# Side-chain chemistry at the interface of a minibinder and an OB-fold protein

A surface that mixes exposed nonpolar groups with arginine-rich loops makes competing demands on a binder, which must exclude water from the former without leaving the charges and backbone groups of the latter unpaired. The target here, an OB-fold protein from Streptomycetaceae, presents such a surface to a three-helix minibinder of 93 residues. All structures and outcomes are computed, and none has been tested by experiment.

Target sequence, possibly one domain of the protein: MPAAAAQPVPPPPLRYQRCGWCAAADFLPRALCRLCGSDDLAWEESAGSGYVHHAVAAPRADRRPGQHAVVVALDEGFHLPGVVVGAAARPVPVDARVRIVSVPGAGRRRPVFRLVRP

Starting binder: SMDYLRPQFEEMARRLREERGMTDPADIERLRELYEEAARIEDDYLREMAELDAEADDEDDEEALRRMERAERRTDRDLARVRRSYRALEAAQ

Folding the sequences together gives this model.
């Protein structure tokens, strides 16, 4: 029997909750909707695409070079604080399109995103 | 922009109109005020989290982590207040 060719395991999808009453979307798991208090919450999967909603101006040298602190608005309607990688030394522009490359978990606190080519 | 919560406000307003008969303009304006307050609270929290991350020495910076935790608890309390006001408005219909 040839050695089984293990396929790379894809990273877990970015999961979030959607309120069935008011349609609010939120990343952190909760028992009740943060906005309306409904318990009608359903898990959904994000495609991981969004845009930079807020970018921290960092006039000092970043202690983690090549990482830019941001808030990303996911296309599904929830926001995440995280970092953009691979954006050279220039500030990351607000409204820039991004895609998630590392989901929070397993000892990592921050979602990681990369810029999407224009 | 705080517009990312507008679809949620519109759905809450639609549900309250259809299911609770909320048509009084004063109640509709109060609901709008609650939406704007929630949007401001959330936007302030998210900006603070990004700024604390930018100031941290690394992902294990204990001072930054404590400040992030405090900001999250404060934000949850503030949103819970807004949620209670929403529930009171709903119950008054």
């Amino acid at each position: 029997m040839p050695a089984a060719a293990a396929q790379p395991v894809p990273p877990p999808p970015l999961r979030y909750q959607r309120c069935g009453w008011c349609a609010a979307a939120d990343f952190l798991p909760r028992a009740l909707c943060r906005l309306c208090g409904s318990d009608d919450l359903a898990w959904e999967e994000s495609a991981g695409s969004g845009y930079v909603h807020h970018a921290v101006a960092a006039p000092r040298a970043d202690r983690r070079p090549g990482q830019h602190a941001v808030v990303v608005a996911l296309d599904e309607g929830f926001h995440l604080p995280g970092v953009v990688v691979g954006a050279a030394a220039r500030p990351v522009p607000v409204d820039a399109r991004v895609r998630i490359v590392s989901v929070p978990g397993a000892g990592r606190r921050r979602p990681v995103f990369r810029l999407v080519r224009p | 922009s705080m517009d990312y919560l507008r679809p949620q406000f519109e759905e809450m307003a639609r549900r309250l109109r259809e299911e609770r008969g909320m048509t009084d303009p004063a109640d509709i304006e109060r609901l709008r005020e609650l939406y704007e307050e929630a949007a401001r609270i959330e936007d302030d929290y998210l900006r603070e989290m990004a700024e604390l991350d930018a100031e941290a020495d690394d992902e294990d910076d204990e001072e930054a982590l404590r400040r992030m935790e405090r900001a999250e608890r404060r934000t949850d309390r503030d949103l819970a207040r807004v949620r209670r006001s929403y529930r009171a408005l709903e119950a008054a219909q």

Each design is made from, and compared with, the best one so far, called the reference, which is initially the starting binder. Target residues are identified as such, and all others belong to the binder.

## Tyr4→Thr + Arg15→Trp

If Tyr4→Thr + Arg15→Trp is introduced into helix 1, binding is predicted to weaken greatly. Tyr4 rests against target His79, whereas threonine hydrogen-bonds to target Tyr51. Trp15 still meets target Trp21 but loses arginine's hydrogen bond to the backbone of target Gly20. Either change could be responsible.

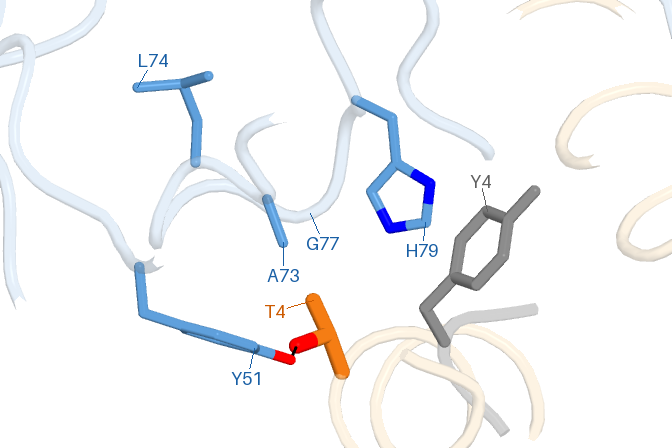
Tyr4→Thr, with the old side chain in gray, the new one in orange and target residues, including Tyr51 and His79, in blue. These views use one predicted model apiece and draw its polar contacts as dashes; the text follows the consensus of the predictions, so the two can differ.

## Asp43→His + Arg47→Ala

In the Asp43→His + Arg47→Ala design, the modelled interaction is weakened. On helix 2, His43 preserves a hydrogen bond to target His53, while Ala47 touches target His54 without the hydrogen bond that arginine supplies. The binder also shifts, suggesting that the original polar pair helps to position it.

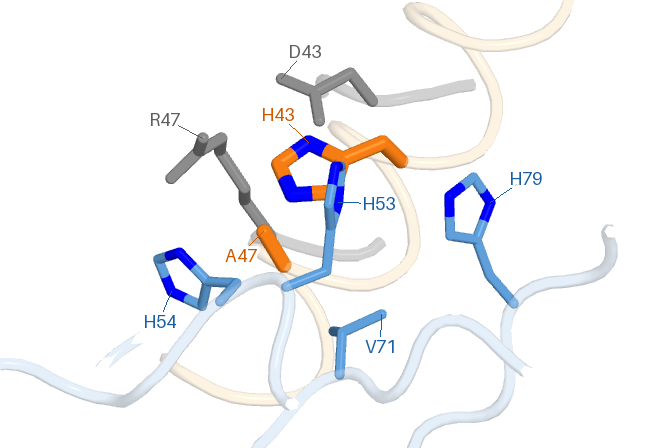
Asp43→His + Arg47→Ala beside target His53 and His54.

## Met12→Arg + Arg15→Phe

Predicted affinity with Met12→Arg + Arg15→Phe falls far below that of the reference. Residue 12 leaves target Cys22 for target Trp21, and Phe15 contacts the same tryptophan without bonding to target Gly20. That missing bond is again a plausible cost, as is replacing a nonpolar packing residue with a charged one.

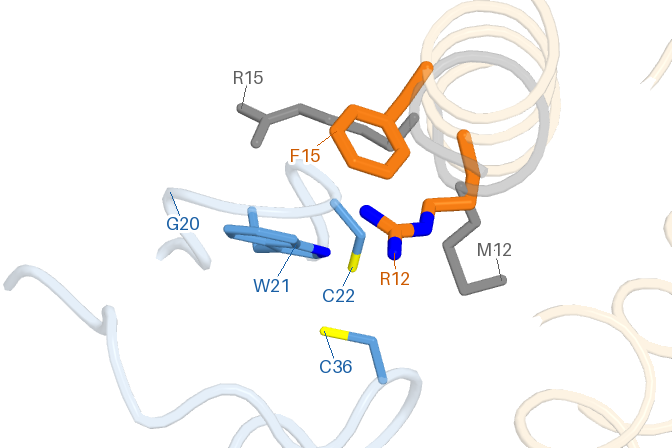
Met12→Arg + Arg15→Phe with target Gly20, Trp21, Cys22 and Cys36.

## Tyr4→His + Leu79→Asp

With Tyr4→His + Leu79→Asp, computed binding stays about level. Histidine keeps a ring against target His79, and on helix 3 the binder's Asp79 lies against target Arg34 as leucine does, forming no salt bridge. Both positions appear to tolerate these replacements, although Arg83 loses its hydrogen bond to the target backbone.

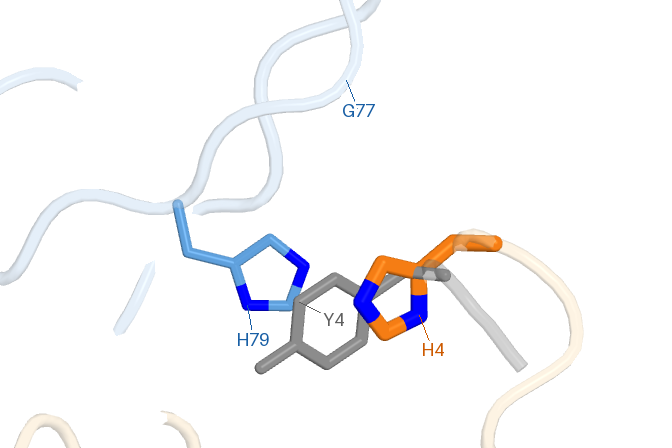
Tyr4→His near target Gly77 and His79.

## Leu5→Asp + Ala50→Ile

Given Leu5→Asp + Ala50→Ile, the binder is expected to bind much as before. Residue 5 goes from no stable contact to grazing target His79. On helix 2, Ala50 meets only target Val70, while isoleucine also reaches target residues including Val56, Ala69, Val71 and Pro81. The contacts do not explain why this broader packing brings no net benefit.

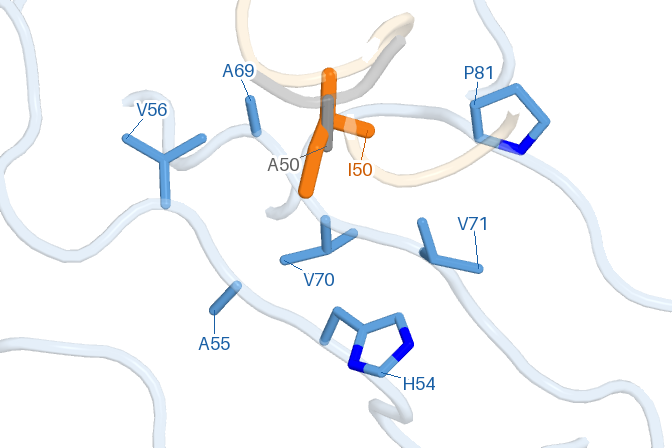
Ala50→Ile among target His54 to Val56, Ala69 to Val71, and Pro81.

## Glu11→Phe + Ala56→Trp

For the binder carrying Glu11→Phe + Ala56→Trp, predicted association is disfavored relative to the reference. Phe11 adds target Ala23 to glutamate's contact with target Cys22. In the loop after helix 2, Ala56 brushes target Arg64, but tryptophan finds no lasting partner. Gln8, Leu16 and Met49 lose contacts, so the added bulk may disturb the fit elsewhere.

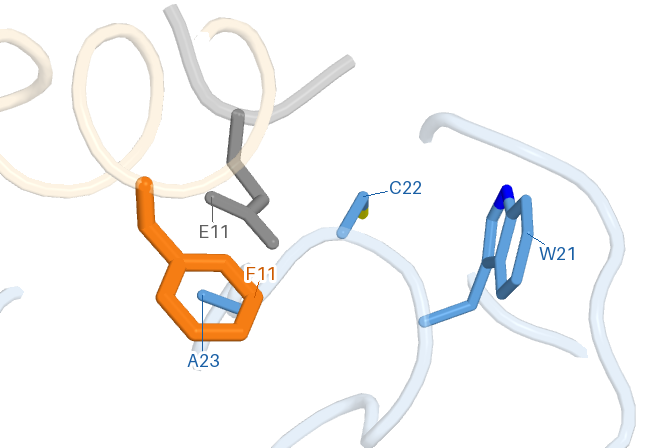
Glu11→Phe alongside target Trp21, Cys22 and Ala23.

## Asp58→Gln + Glu90→Val

If Asp58→Gln + Glu90→Val is introduced, binding is expected to weaken sharply, and the binder cannot be placed reliably on the target. Neither Asp58 in the loop nor Glu90 on helix 3 has a stable target contact in the reference, so contacts offer no explanation. Removing negative charge opposite an arginine-rich target is one possible cause.

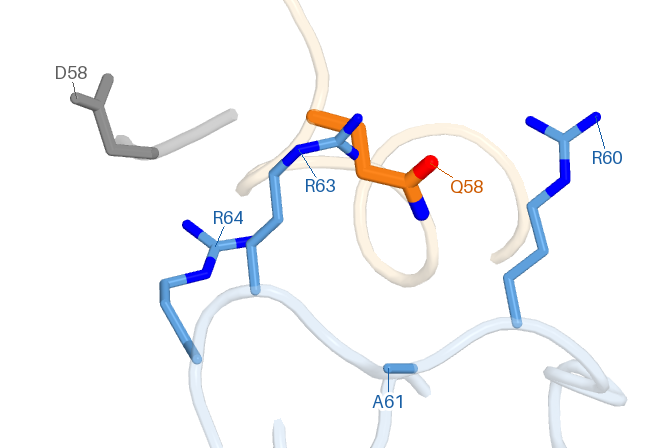
Asp58→Gln, superimposed on the reference pose, with target Arg60, Ala61, Arg63 and Arg64.

## Arg83→Leu + Arg87→His

In the Arg83→Leu + Arg87→His design, the predicted interaction is roughly preserved. On helix 3, Arg83 bonds to the backbone of target Arg34 and lies along target Leu35 to Gly37, of which leucine keeps only Cys36. Residue 87 moves its hydrogen bond along the target backbone from Gly37 to Cys36. Neither arginine seems essential.

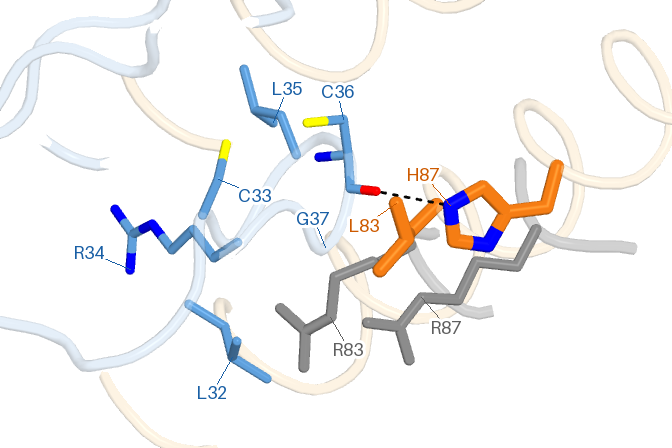
Arg83→Leu + Arg87→His beside the target segment from Leu32 to Gly37.

## Arg47→Trp + Tyr86→Ile

Computed affinity with Arg47→Trp + Tyr86→Ile is diminished. Trp47 lies against target His54 and Ala55 but lacks arginine's hydrogen bond to the histidine. Tyr86 on helix 3 packs against target Trp21 and Cys36, whereas isoleucine only skims target Leu35. Either loss may matter, and the first recalls the alanine tried at position 47.

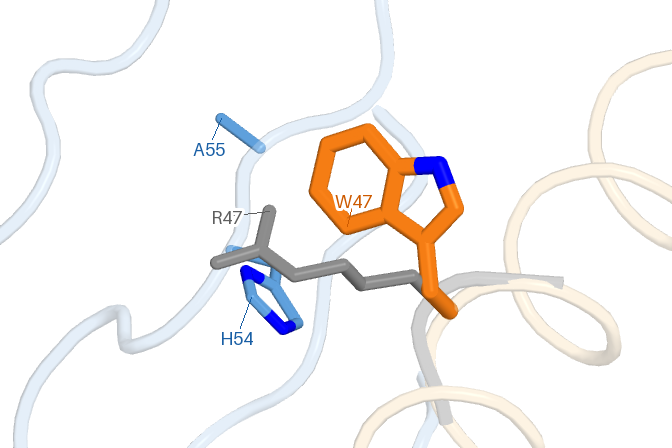
Arg47→Trp next to target His54 and Ala55.

## Gln8→Val + Glu42→Gln

With Gln8→Val + Glu42→Gln, predicted binding goes up, and both changes enter the reference. On helix 1, Gln8 touches target Ala24, while valine also engages target Cys22 and Leu35. On helix 2, the salt bridge from residue 42 to target Arg34 becomes a hydrogen bond. A compact hydrocarbon side chain should suit the nonpolar patch at position 8, though its effect is not isolated.

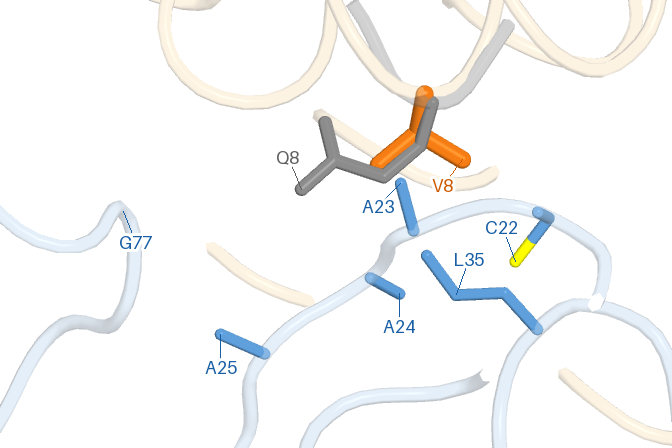
Gln8→Val with target Cys22 to Ala25 and Leu35.

## Val8→Gln + Leu46→Ala

Given Val8→Gln + Leu46→Ala, the binder is predicted to bind less readily. Glutamine gives up valine's patch and touches only target Ala23. On helix 2, Leu46 spans target Val71, His79 and Pro81, but alanine reaches only Val71. Both changes remove nonpolar packing and may share the cost.

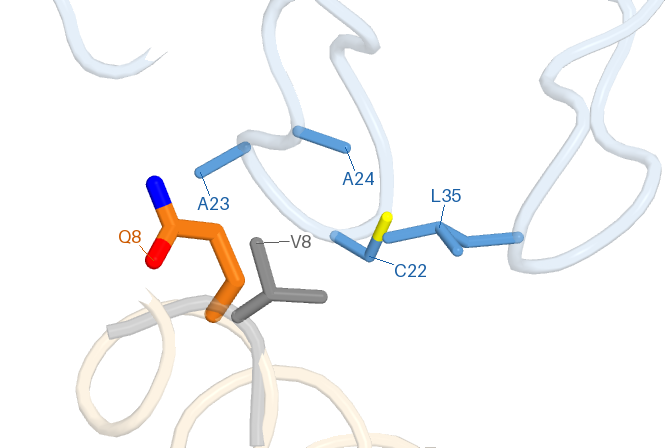
Val8→Gln near target Cys22, Ala23, Ala24 and Leu35.

## Glu19→Ile + Asp53→Ile

For the binder carrying Glu19→Ile + Asp53→Ile, modelled association is favored, making this design the reference. Ile19 on helix 1 settles against target Trp21, which glutamate scarcely reaches. On helix 2, residue 53 gives up a salt bridge with target Arg110 and a backbone hydrogen bond to target Arg64. Isoleucine stays against that Arg110 and adds target Ala69, Pro81 and Gly82. Covering nonpolar surface at one or both sites probably outweighs the polar losses.

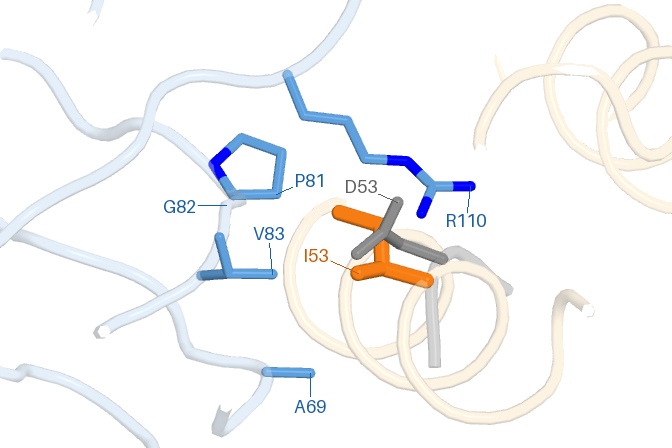
Asp53→Ile among target Ala69, Pro81, Gly82, Val83 and Arg110.

## Asp60→Leu + Arg83→Leu

If Asp60→Leu + Arg83→Leu is introduced, binding is predicted to stay about the same. Loop residue 60 exchanges a salt bridge with target Arg109 for backbone hydrogen bonding to target Arg108 and packing against target Arg108 and Arg110, perhaps an even trade. Leu83 again lacks the bond to the backbone of target Arg34 but touches target Cys36 and Gly37.

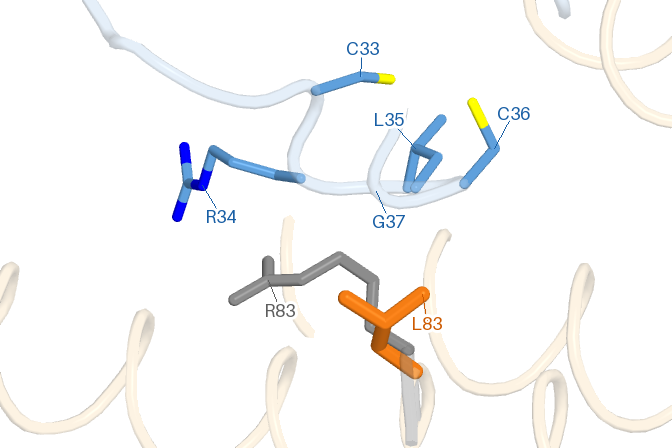
Arg83→Leu along target Cys33 to Gly37.

## Tyr4→Ser + Arg15→Leu

In the Tyr4→Ser + Arg15→Leu design, the computed interaction is weakened. Serine retains little of tyrosine's contact with target His79. Leu15 packs against target Trp21 but cannot reproduce arginine's bonds to the target backbone at Gly20 and Trp21. Every replacement of Arg15 loses this backbone bonding and fares worse, which suggests that it matters, although a second change is always present.

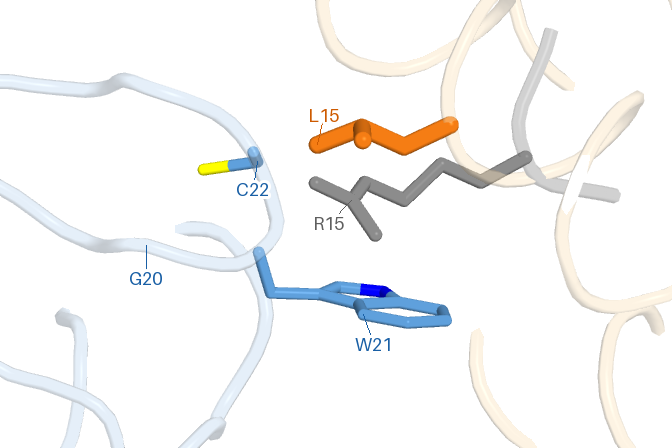
Arg15→Leu beside target Gly20, Trp21 and Cys22.

## Ile53→Phe + Asp60→Trp

Predicted affinity with Ile53→Phe + Asp60→Trp is greatly diminished. Phe53 keeps target Pro81, Gly82 and Arg110 but trades target Ala69 for Pro111. Trp60 replaces the salt bridge to target Arg109 with packing against target Arg108 and Arg110, while Glu59 loses its hydrogen bonds to that loop. One or both rings may be too bulky for the original fit.

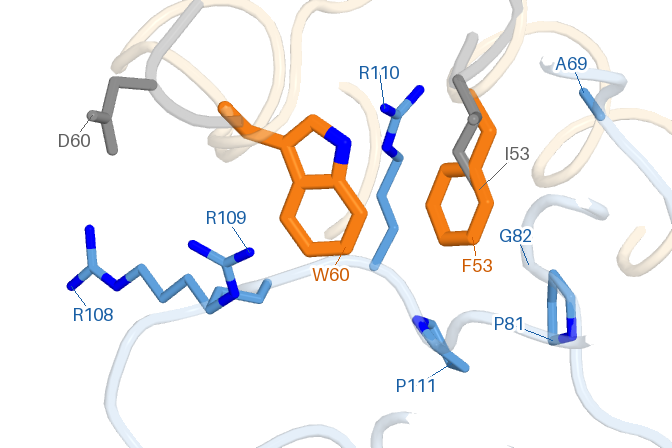
Ile53→Phe + Asp60→Trp with target Ala69, Pro81, Gly82 and Arg108 to Pro111.

## Tyr35→Leu + Gln42→Glu

With Tyr35→Leu + Gln42→Glu, modelled binding rises, and both changes are kept. On helix 2, the binder's Tyr35 packs against the target's Leu35, which the new leucine only brushes and Met12 now contacts. Gln42 hardly reaches target Arg34 in the reference, whereas glutamate lies against it and restores the salt bridge. Charge pairing is a plausible contributor, which would imply that the earlier gain came despite Glu42→Gln, but neither design isolates position 42.

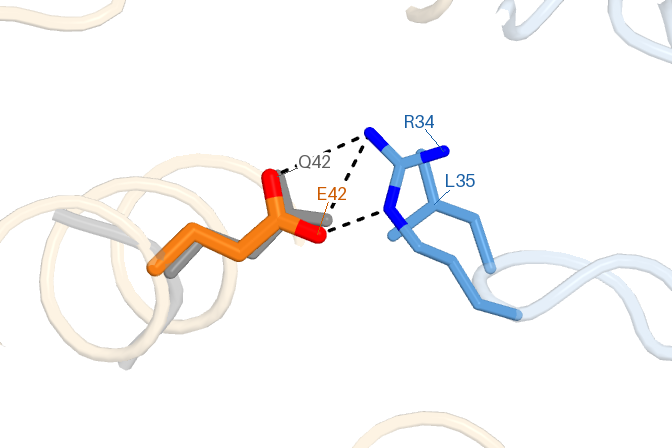
Gln42→Glu next to target Arg34 and Leu35.

## Gln8→Val + Glu19→Ile + Tyr35→Leu + Asp53→Ile

These net changes define the best design of the series, with position 42 back at its original glutamate. Its interface is modelled with confidence, and its predicted binding is far better than that of the starting binder.

Final binder: SMDYLRPVFEEMARRLREIRGMTDPADIERLRELLEEAARIEDDYLREMAELIAEADDEDDEEALRRMERAERRTDRDLARVRRSYRALEAAQ

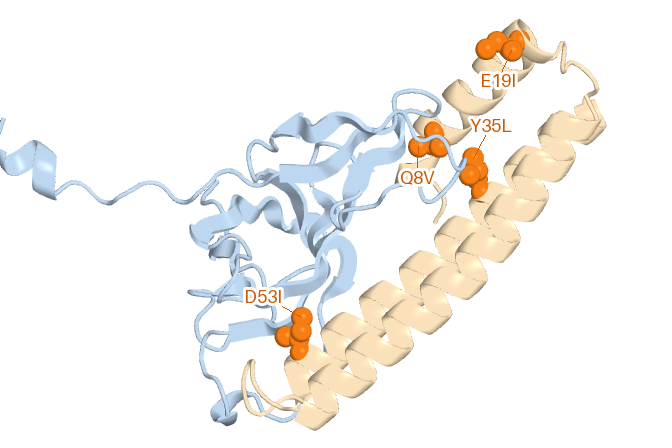
The final complex, with the target in pale blue, the binder in pale orange and side chains that differ from the start as orange spheres.

## What the target asks of a binder

The predictions favor aliphatic side chains of moderate size on the target's nonpolar patches: Val8 by target Cys22 and Ala24, Ile19 on target Trp21, and Leu46 and Ile53 around target Pro81. They also favor keeping Met12 and Tyr86 by target Cys36. The preferred polar anchors are Arg15 for the target backbone at Gly20 and Trp21, Asp43 and Arg47 for target His53 and His54, and probably Glu42 for target Arg34, together with an acidic loop facing the target's arginines. Since changes come in pairs, these individual assignments remain inferences.

Positions 5, 50, 79, 83 and 87 appear to tolerate the replacements tried, and position 4 accepts histidine. The predictions disfavor designs that trade the hydrogen bonds of Arg15 or Arg47 for packing alone, shorten Leu46, put arginine at position 12, remove the charges of Asp58 and Glu90 together, or place large aromatic rings in and beside the loop after helix 2.